# Shaping a nanobody against a lumazine-binding protein

The target is a lumazine-binding protein from Rhodobacterales, or possibly one domain of it, and the binder is a 115-residue nanobody.

Target sequence: MMKSVDQYSEIVATVRDYVEGMCNADAEKLRRVMHPKACSIGHFEGGLEWDDTEAFIAVVADMVENPDPDPWFRIKSIHMVGDMASVQIENYWLGMLFDDMLTLLKHNGAWMIVSKVFYQHPS

Starting nanobody: QVQLQESGGGLVQAGGSLRLSCAVSGINIGGMILYWYRQAPGKQRELVAIIISGGQAFYADSAKGRFTISRDNTKNTVYLQMDNLKPEDTAVYYCNAAGTSSSYWGQGTQVTVSS

Co-folded model of the target and the binder:
């Protein structure tokens, strides 16, 4: 059985792949780290978004014109209980600052995002 | 050029303490996730501790309660305070700094704990 500190390292890797996928419109990477039934929820530019994984991927593909080869993020906290975790991050996407609250579940041996609720910071 | 340089290793008797430092040059550690690994002779490298950007730290079971990872962003340095050392802690200790798309390793510092 994998040691608990390795679980935190895996969670970090999932979050990194998510940020890279989102910033580079990498649909395959996003599918690997987001459960198909995951939701991305928040107010973007004043309008409510409530997207499942494929809808989120489509939004990312529509909006990302210039891939970011070194996307920036910070992990503010990780809380893990058994096969469930919550992760709060800050990330820069398309020149905008977001805080994301990510909920992860370890499913079929992989940590996957099952929920994202985000806050778009004012410019 | 990014460089990570570990120091503070050496020979210590069981029950003793050491403080490892990892001085980082060429990149700012402020947003990075910082790790300590160790590798004993004939064994696979193992993760000992993680400190995330927010300052929260996580430890291998073998290190909990005895080791403390910390960072000083103004000195661009990562530390591992190791207390109540045991012979099984004998290893080369490596620091690792990870950004989103890049990962940097030090050359390692030897820690030897005698009984």
């Amino acid at each position: 059985m994998m040691k608990s500190v390795d679980q935190y390292s895996e969670i970090v890797a999932t979050v990194r792949d998510y940020v890279e996928g989102m910033c580079n419109a990498d649909a395959e990477k996003l599918r690997r780290v987001m459960h198909p039934k995951a939701c991305s929820i928040g107010h973007f530019e004043g309008g409510l978004e409530w997207d499942d994984t494929e809808a989120f991927i489509a939004v990312v593909a529509d909006m990302v014109e210039n891939p970011d080869p070194d996307p920036w993020f910070r992990i503010k906290s990780i809380h893990m209980v058994g096969d469930m975790a919550s992760v709060q991050i800050e990330n820069y996407w398309l020149g905008m600052l977001f805080d994301d609250m990510l909920t992860l579940l370890k499913h079929n041996g992989a940590w996957m995002i099952v929920s994202k609720v985000f806050y778009q910071h004012p410019s | 050029q990014v460089q990570l340089q570990e120091s503070g290793g050496g020979l210590v008797q069981a029950g003793g303490s050491l403080r490892l430092s990892c001085a980082v040059s060429g990149i700012n550690i402020g947003g990075m996730i910082l790790y300590w690994y160790r590798q004993a002779p004939g064994k696979q490298r193992e993760l000992v501790a993680i400190i995330i950007s927010g300052g929260q730290a996580f430890y291998a079971d073998s290190a909990k309660g005895r080791f403390t990872i910390s960072r000083d962003n103004t000195k661009n340095t990562v530390y591992l305070q190791m207390d109540n050392l045991k012979p099984e802690d004998t290893a080369v200790y490596y620091c690792n700094a990870a950004g989103t798309s890049s990962s940097y390793w030090g050359q390692g510092t030897q820690v030897t704990v005698s009984s």

Residues are numbered sequentially along each chain, without an antibody numbering scheme. The site on the target combines a helical face from Ser4 to Glu20, a loop from Pro69 to Pro71, and a strand region from Trp72 to His79.

The structures and binding effects described here, however plausible, are computed rather than measured. Each mutant is made from, and compared with, the best design so far, called the template.

## The target's strand and nearby contacts

The binder's Ile52, in CDR2, rests against target Ile75, Ser77 and Ile78. Should the Ile52Met mutant bind worse than the template?

Yes, it is predicted to bind far worse, and no reliable binding arrangement emerges. A branched side chain may fit this patch better than a longer, flexible one.

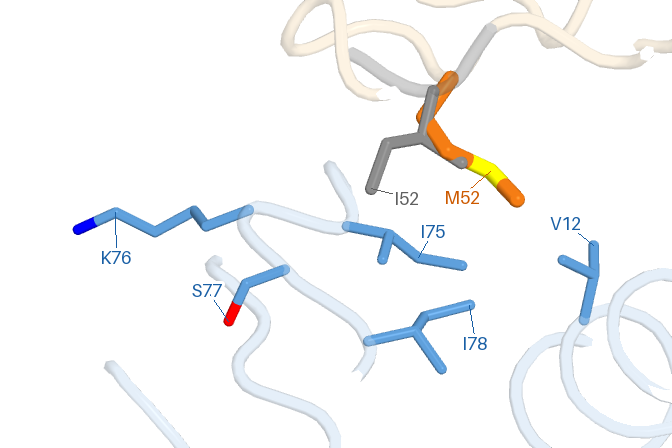
Ile52Met beside target Ile75, Ser77 and Ile78, with the old side chain gray, the new one orange and target residues blue. Each close-up shows one of several predicted models, with close polar atoms joined by dashes; the discussion ignores those that don't recur across predictions.

One mutant combines Tyr35Trp, Ile52Ser, Phe58Val and Ser101Asn. Binder Tyr35 grazes the helix, Ile52 lies on the strand, Phe58 meets target Tyr8 and Ile78, and Ser101 hydrogen-bonds to target Glu20 and Pro69. Does the mutant bind more or less avidly?

Far less avidly, according to the prediction, and its placement is uncertain. Shrinking two hydrophobic side chains could be responsible, but the substitutions cannot be judged separately.

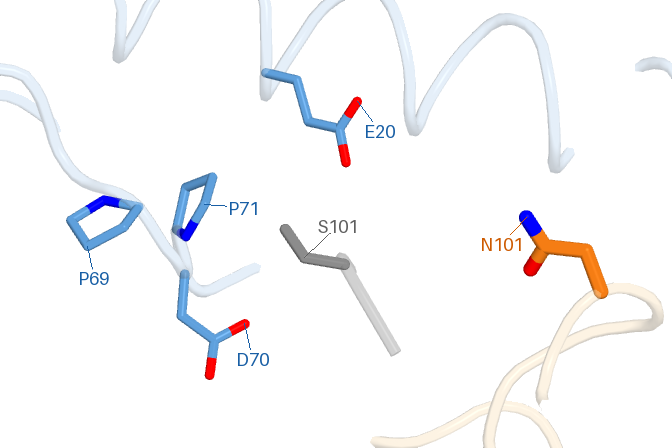
Ser101Asn, overlaid on the template's pose, near target Glu20 and Pro69.

The binder's Gly30, in CDR1, has no lasting contact with the target. Is binding preserved, improved or reduced following Gly30Tyr?

Predicted binding improves, and this mutant becomes the template. Tyr30 lies against target Trp72 and Arg74 and hydrogen-bonds to the arginine, while binder Gln56 gains contact with target Ser77. The ring probably helps by covering surface that glycine cannot reach.

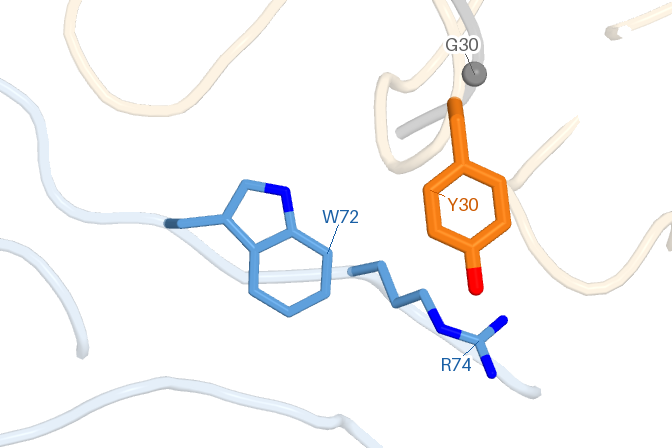
Gly30Tyr with target Trp72 and Arg74.

In this template, Ser101 of CDR3 only brushes target Glu20, Pro69 and Pro71. Is the Ser101Gly mutant a stronger binder?

No, it is expected to bind about as well, so serine stays. Gly101 hydrogen-bonds to target Glu20 through its backbone, and the serine side chain seems to add little here.

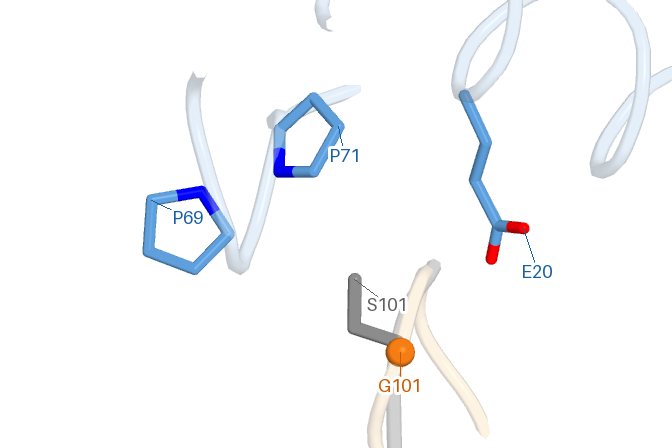
Ser101Gly with target Glu20, Pro69 and Pro71.

## Between helix and strand

Ile50Leu, Ile52Leu, Tyr59Asp and Ser101Ala come together. Binder Ile50 sits on target Val5, Tyr8 and Ser9, and Ile52 on the strand, while Tyr59 skims target Ser4 and Val5, and Ser101 the loop. Is the effect on affinity positive, negative or null?

The computed effect is strongly negative. Both leucines keep the same partners and Ala101 meets target Asp70, but binder Gly54 loses its backbone hydrogen bond to target Ile75, and Phe58 leaves target Ile78. Altered branching may displace CDR2, although the new aspartate could also contribute.

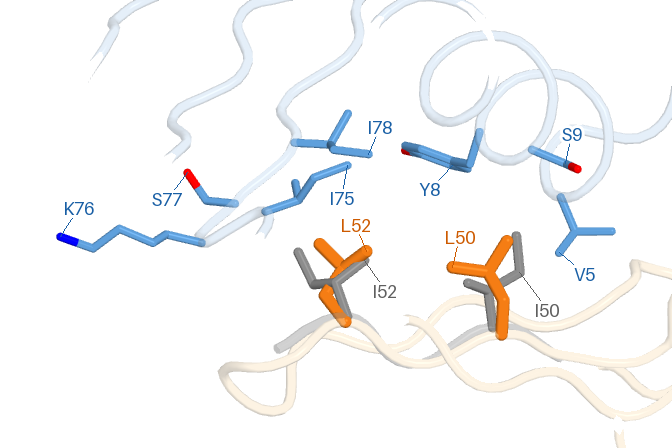
Ile50Leu and Ile52Leu among target Val5, Tyr8, Ser9, Ile75 and Ile78.

Phe58Tyr adds a hydroxyl to the binder ring that touches target Tyr8 and Ile78. Should this mutant bind worse than the template?

Yes, far worse in the prediction. Tyr58 keeps both partners and even adds a hydrogen bond to the backbone of target Ile78, so the contacts do not explain the loss. One possibility is that stripping water from the hydroxyl costs more than the bond repays.

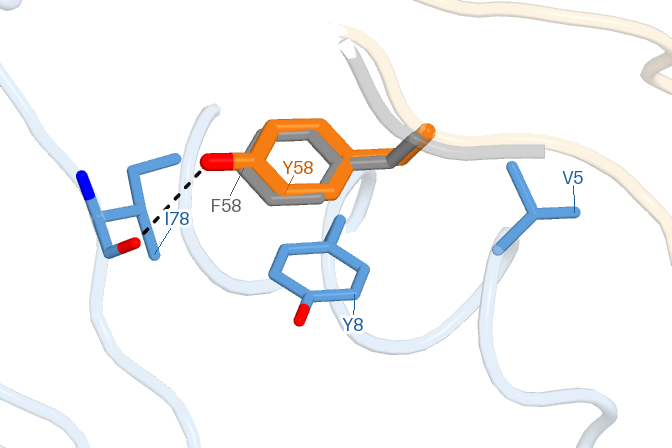
Phe58Tyr with target Val5, Tyr8 and Ile78.

Consider Gly31Tyr, Gly54Ser, Phe58Leu and Ser101Tyr. Binder Gly31 lightly touches target Phe73 and Arg74, Gly54 bonds to the backbone of target Ile75, Phe58 spans helix and strand, and Ser101 skirts the loop. Does the mutant bind more or less avidly?

Much less avidly, the prediction suggests, with no dependable pose. Replacing two glycines may crowd the strand, and leucine may fill the phenylalanine's space poorly.

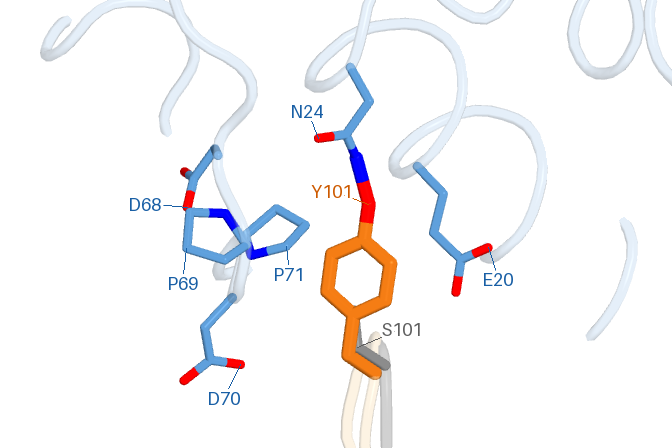
Ser101Tyr near target Glu20, Asn24, Pro69 and Asp70.

Another mutant carries Tyr35Val, Ile52Leu, Ser53Val and Phe58Tyr. Binder Tyr35 grazes target Ser9 and Val12, Ile52 and Phe58 share target Ile78, and Ser53 hydrogen-bonds to target Arg74 and Ile75. Is binding preserved, improved or reduced?

Modelled binding is greatly reduced, and the nanobody cannot be placed with confidence. Phe58Tyr, already costly alone, may be sufficient explanation.

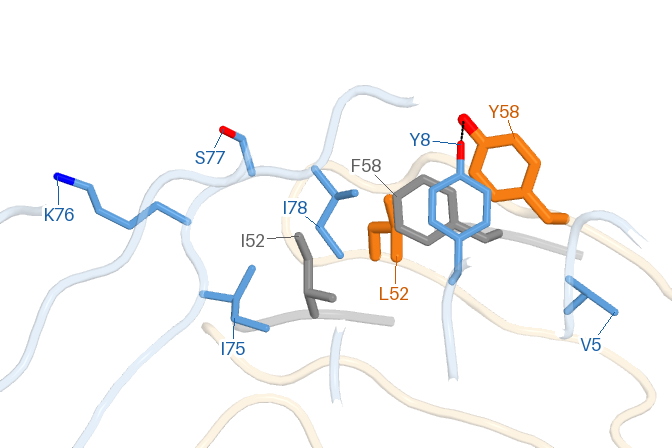
Phe58Tyr and Ile52Leu near target Tyr8, Ile75 and Ile78.

Tyr30Gln, Ile50Phe, Ile52Tyr and Phe58Ile alter the binder's contact with target Trp72 and Arg74, along with three hydrophobic side chains facing helix and strand. Is this mutant a stronger binder?

No, it is predicted to be much weaker, and its contacts cannot be trusted. Rings at positions 50 and 52 may be too bulky, though neither is tested alone.

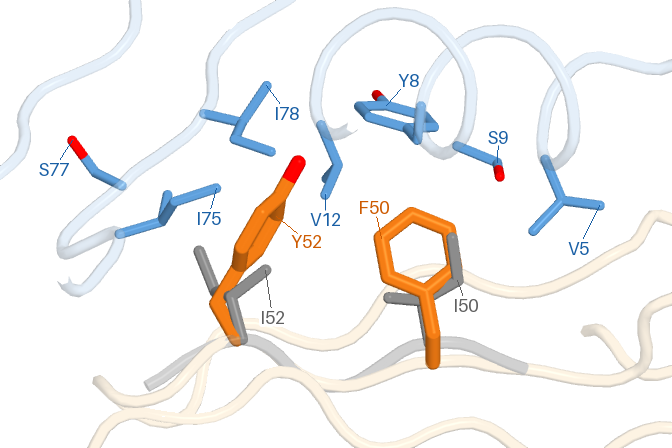
Ile52Tyr and Ile50Phe, overlaid on the template's pose, near target Val5, Tyr8, Ile75 and Ile78.

## CDR3 and the target's loop

Take Ile33Thr, Ile52Leu, Thr100Ala and Ser101Gly. Binder Ile33 touches target Val12 and Ile75, Ile52 lies on the strand, and Ser101 brushes the loop. Thr100 nestles against target Glu20, Pro71 and Phe73, hydrogen-bonding to the proline's backbone. Is the effect on affinity positive, negative or null?

Negative, as computed. Thr33 loses target Ile75, and Ala100 loses the hydrogen bond and the Glu20 contact, though Gly101 bonds to that glutamate. Binder Gly54 and Gln56 also give up strand contacts. The Gly54 bond vanishes in an earlier Ile52Leu mutant too, so the leucine is a suspect.

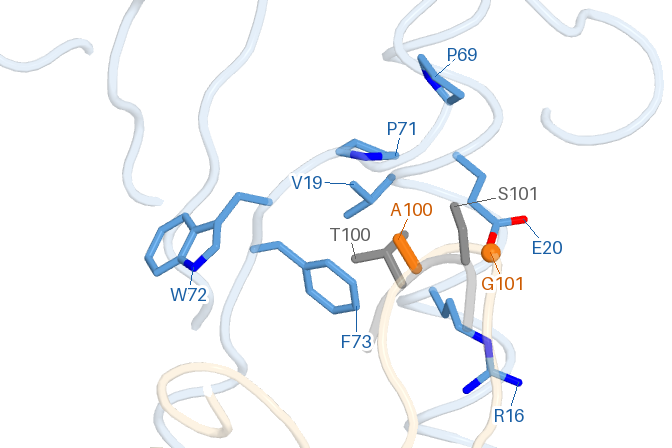
Thr100Ala and Ser101Gly with target Glu20, Pro71 and Phe73.

Thr100Gly alone removes the binder side chain lying against target Glu20, Pro71 and Phe73. Should this mutant bind worse than the template?

No, it is predicted to bind better, and it becomes the template. The Gly100 backbone hydrogen-bonds to target Arg16, and binder Ser101 and Ser102 gain hydrogen bonds to target Asp70, although Tyr30 slips off target Trp72. Glycine's flexibility may let CDR3 settle more comfortably against the loop.

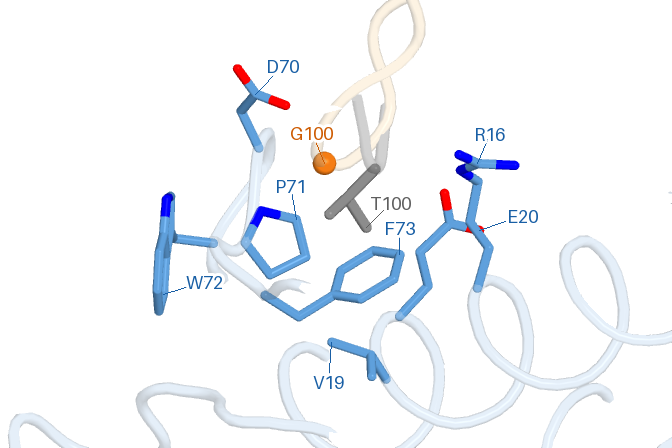
Thr100Gly with target Arg16, Glu20, Asp70, Pro71 and Phe73.

## Across the binding face

The binder's Tyr30 now rests on target Arg74 and hydrogen-bonds to it. After Tyr30Arg, does the nanobody bind more or less avidly?

Far less avidly, as modelled. Arg30 finds no stable partner, and binder Ser53 trades its hydrogen bond to target Arg74 for one to the Ile75 backbone. Lost ring packing and repulsion between the arginines are likely causes.

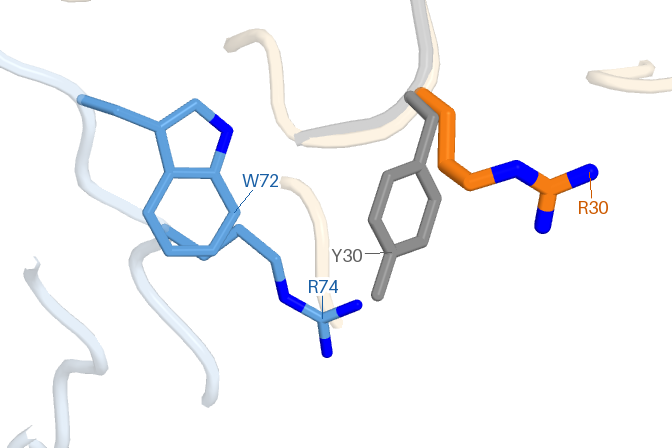
Tyr30Arg with target Trp72 and Arg74.

Tyr30Trp, Ile50Asn, Ile52Tyr and Phe58Glu change the binder's ring on target Arg74 and its hydrophobic cluster around target Tyr8 and Ile78. Is binding preserved, improved or reduced?

Predicted binding falls sharply, leaving no credible pose. Asparagine and glutamate probably suit this largely nonpolar patch badly, and the larger rings may add crowding.

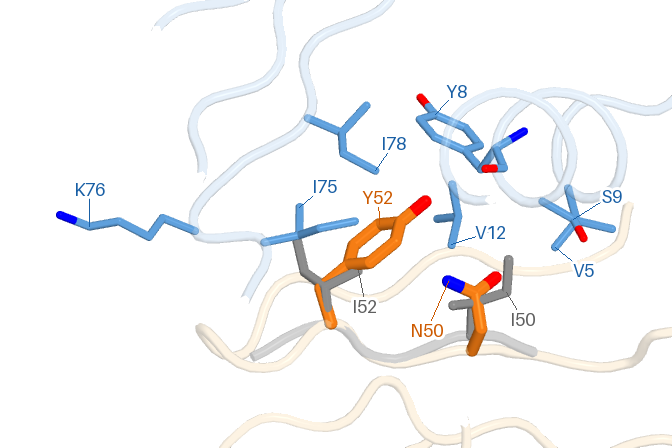
Ile52Tyr and Ile50Asn, overlaid on the template's pose, near target Val5, Tyr8, Ile75 and Ile78.

The binder's Tyr59 makes only glancing contact with target Ser4 and Val5. Is the Tyr59Asp mutant a stronger binder?

No, it is expected to be weaker. Asp59 still grazes target Val5, but binder Phe58 loses target Ile78, and the hydrogen bonds around target Arg74 rearrange. Tyr59 may therefore help position its neighbours.

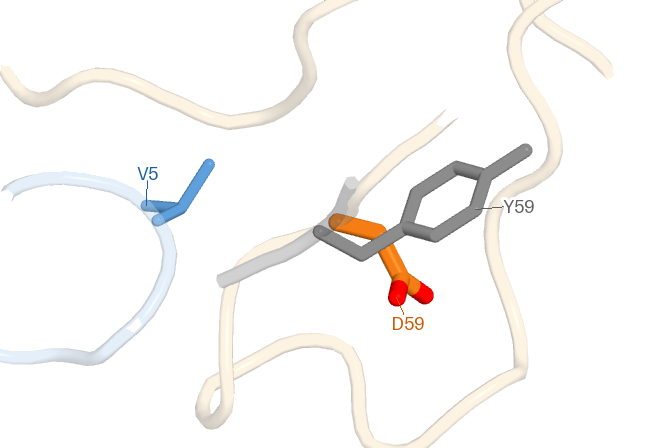
Tyr59Asp beside target Val5.

Ile33Trp, Gly54Leu, Phe58Leu and Ser102Gln are combined. Binder Ile33 and Phe58 each bridge helix and strand, while Gly54 and Ser102 hydrogen-bond to target Ile75 and Asp70, respectively. Is the effect on affinity positive, negative or null?

The predicted effect is strongly negative, with no convincing placement. Added bulk at positions 33 and 54 could keep the nanobody off the strand, but the cause is unresolved.

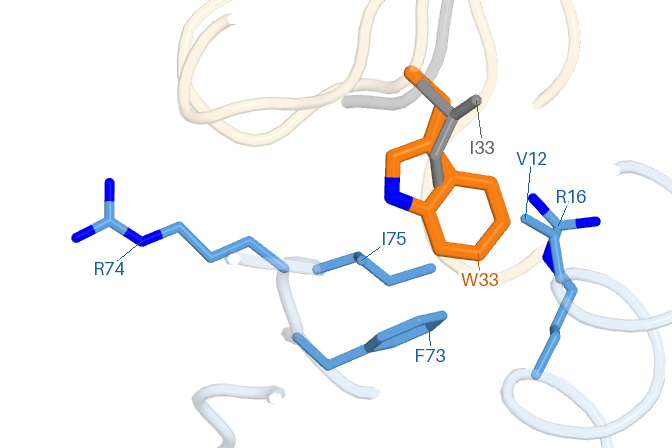
Ile33Trp with target Val12, Arg16, Phe73 and Ile75.

Gly31Asn, Ile33Thr, Ser53Ala and Ala98Glu span all three CDRs. Binder Gly31 skims target Phe73 and Arg74, Ile33 meets target Val12 and Ile75, Ser53 bonds to target Arg74 and Ile75, and Ala98 just reaches target Arg16. Should this mutant bind worse than the template?

No, it is predicted to bind better, and all four substitutions are kept. Glu98 forms a salt bridge with target Arg16, which loses its bond to binder Gly100. Asn31 lies against target Trp72 and Arg74 and hydrogen-bonds to the Phe73 backbone, while Thr33 keeps only target Val12. Binder Tyr30 regains target Trp72, and both Tyr30 and Ala53 now bond to target Arg74 through their backbones. The charge pair and the asparagine plausibly drive the gain, but neither is isolated.

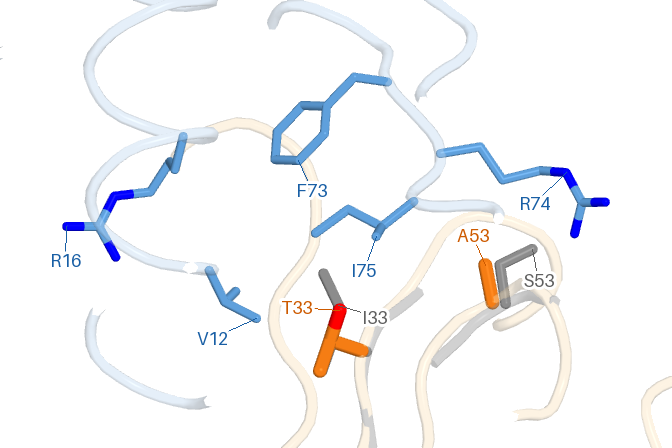
Ser53Ala and Ile33Thr with target Val12, Arg74 and Ile75.

## The whole interface

The best design overall carries Gly30Tyr, Gly31Asn, Ile33Thr, Ser53Ala, Ala98Glu and Thr100Gly. Its interface is confidently modelled, and it is predicted to bind far better than the starting nanobody.

Final nanobody: QVQLQESGGGLVQAGGSLRLSCAVSGINIYNMTLYWYRQAPGKQRELVAIIIAGGQAFYADSAKGRFTISRDNTKNTVYLQMDNLKPEDTAVYYCNAEGGSSSYWGQGTQVTVSS

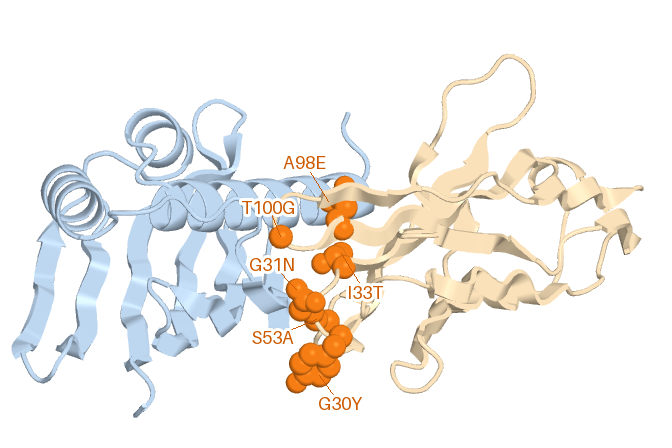
The final complex, with the target pale blue, the binder pale orange and side chains that differ from the start as orange spheres.

The predictions favor a closely fitted hydrophobic core, with binder Ile50, Ile52 and Phe58 covering target Val5, Tyr8, Ile75 and Ile78. Beside it, small residues at binder positions 53 and 54, together with Gln56, hydrogen-bond to the strand's backbone. In the framework, Leu47 touches target Val5 and Glu46 pairs with target Lys3.

Around that core, they favor tyrosine at binder position 30 against target Trp72 and Arg74, and glycine at 100 beside the target's loop. Asparagine at 31 and glutamate at 98, opposite target Arg16, are supported as part of a combination, and position 101 accepts serine or glycine.

They disfavor arginine at binder position 30, methionine at 52, tyrosine at 58 and aspartate at 59. Above all, they favor leaving the core intact, since every mutant that alters binder Ile50, Ile52 or Phe58 is predicted to bind worse, even when the substitution looks conservative.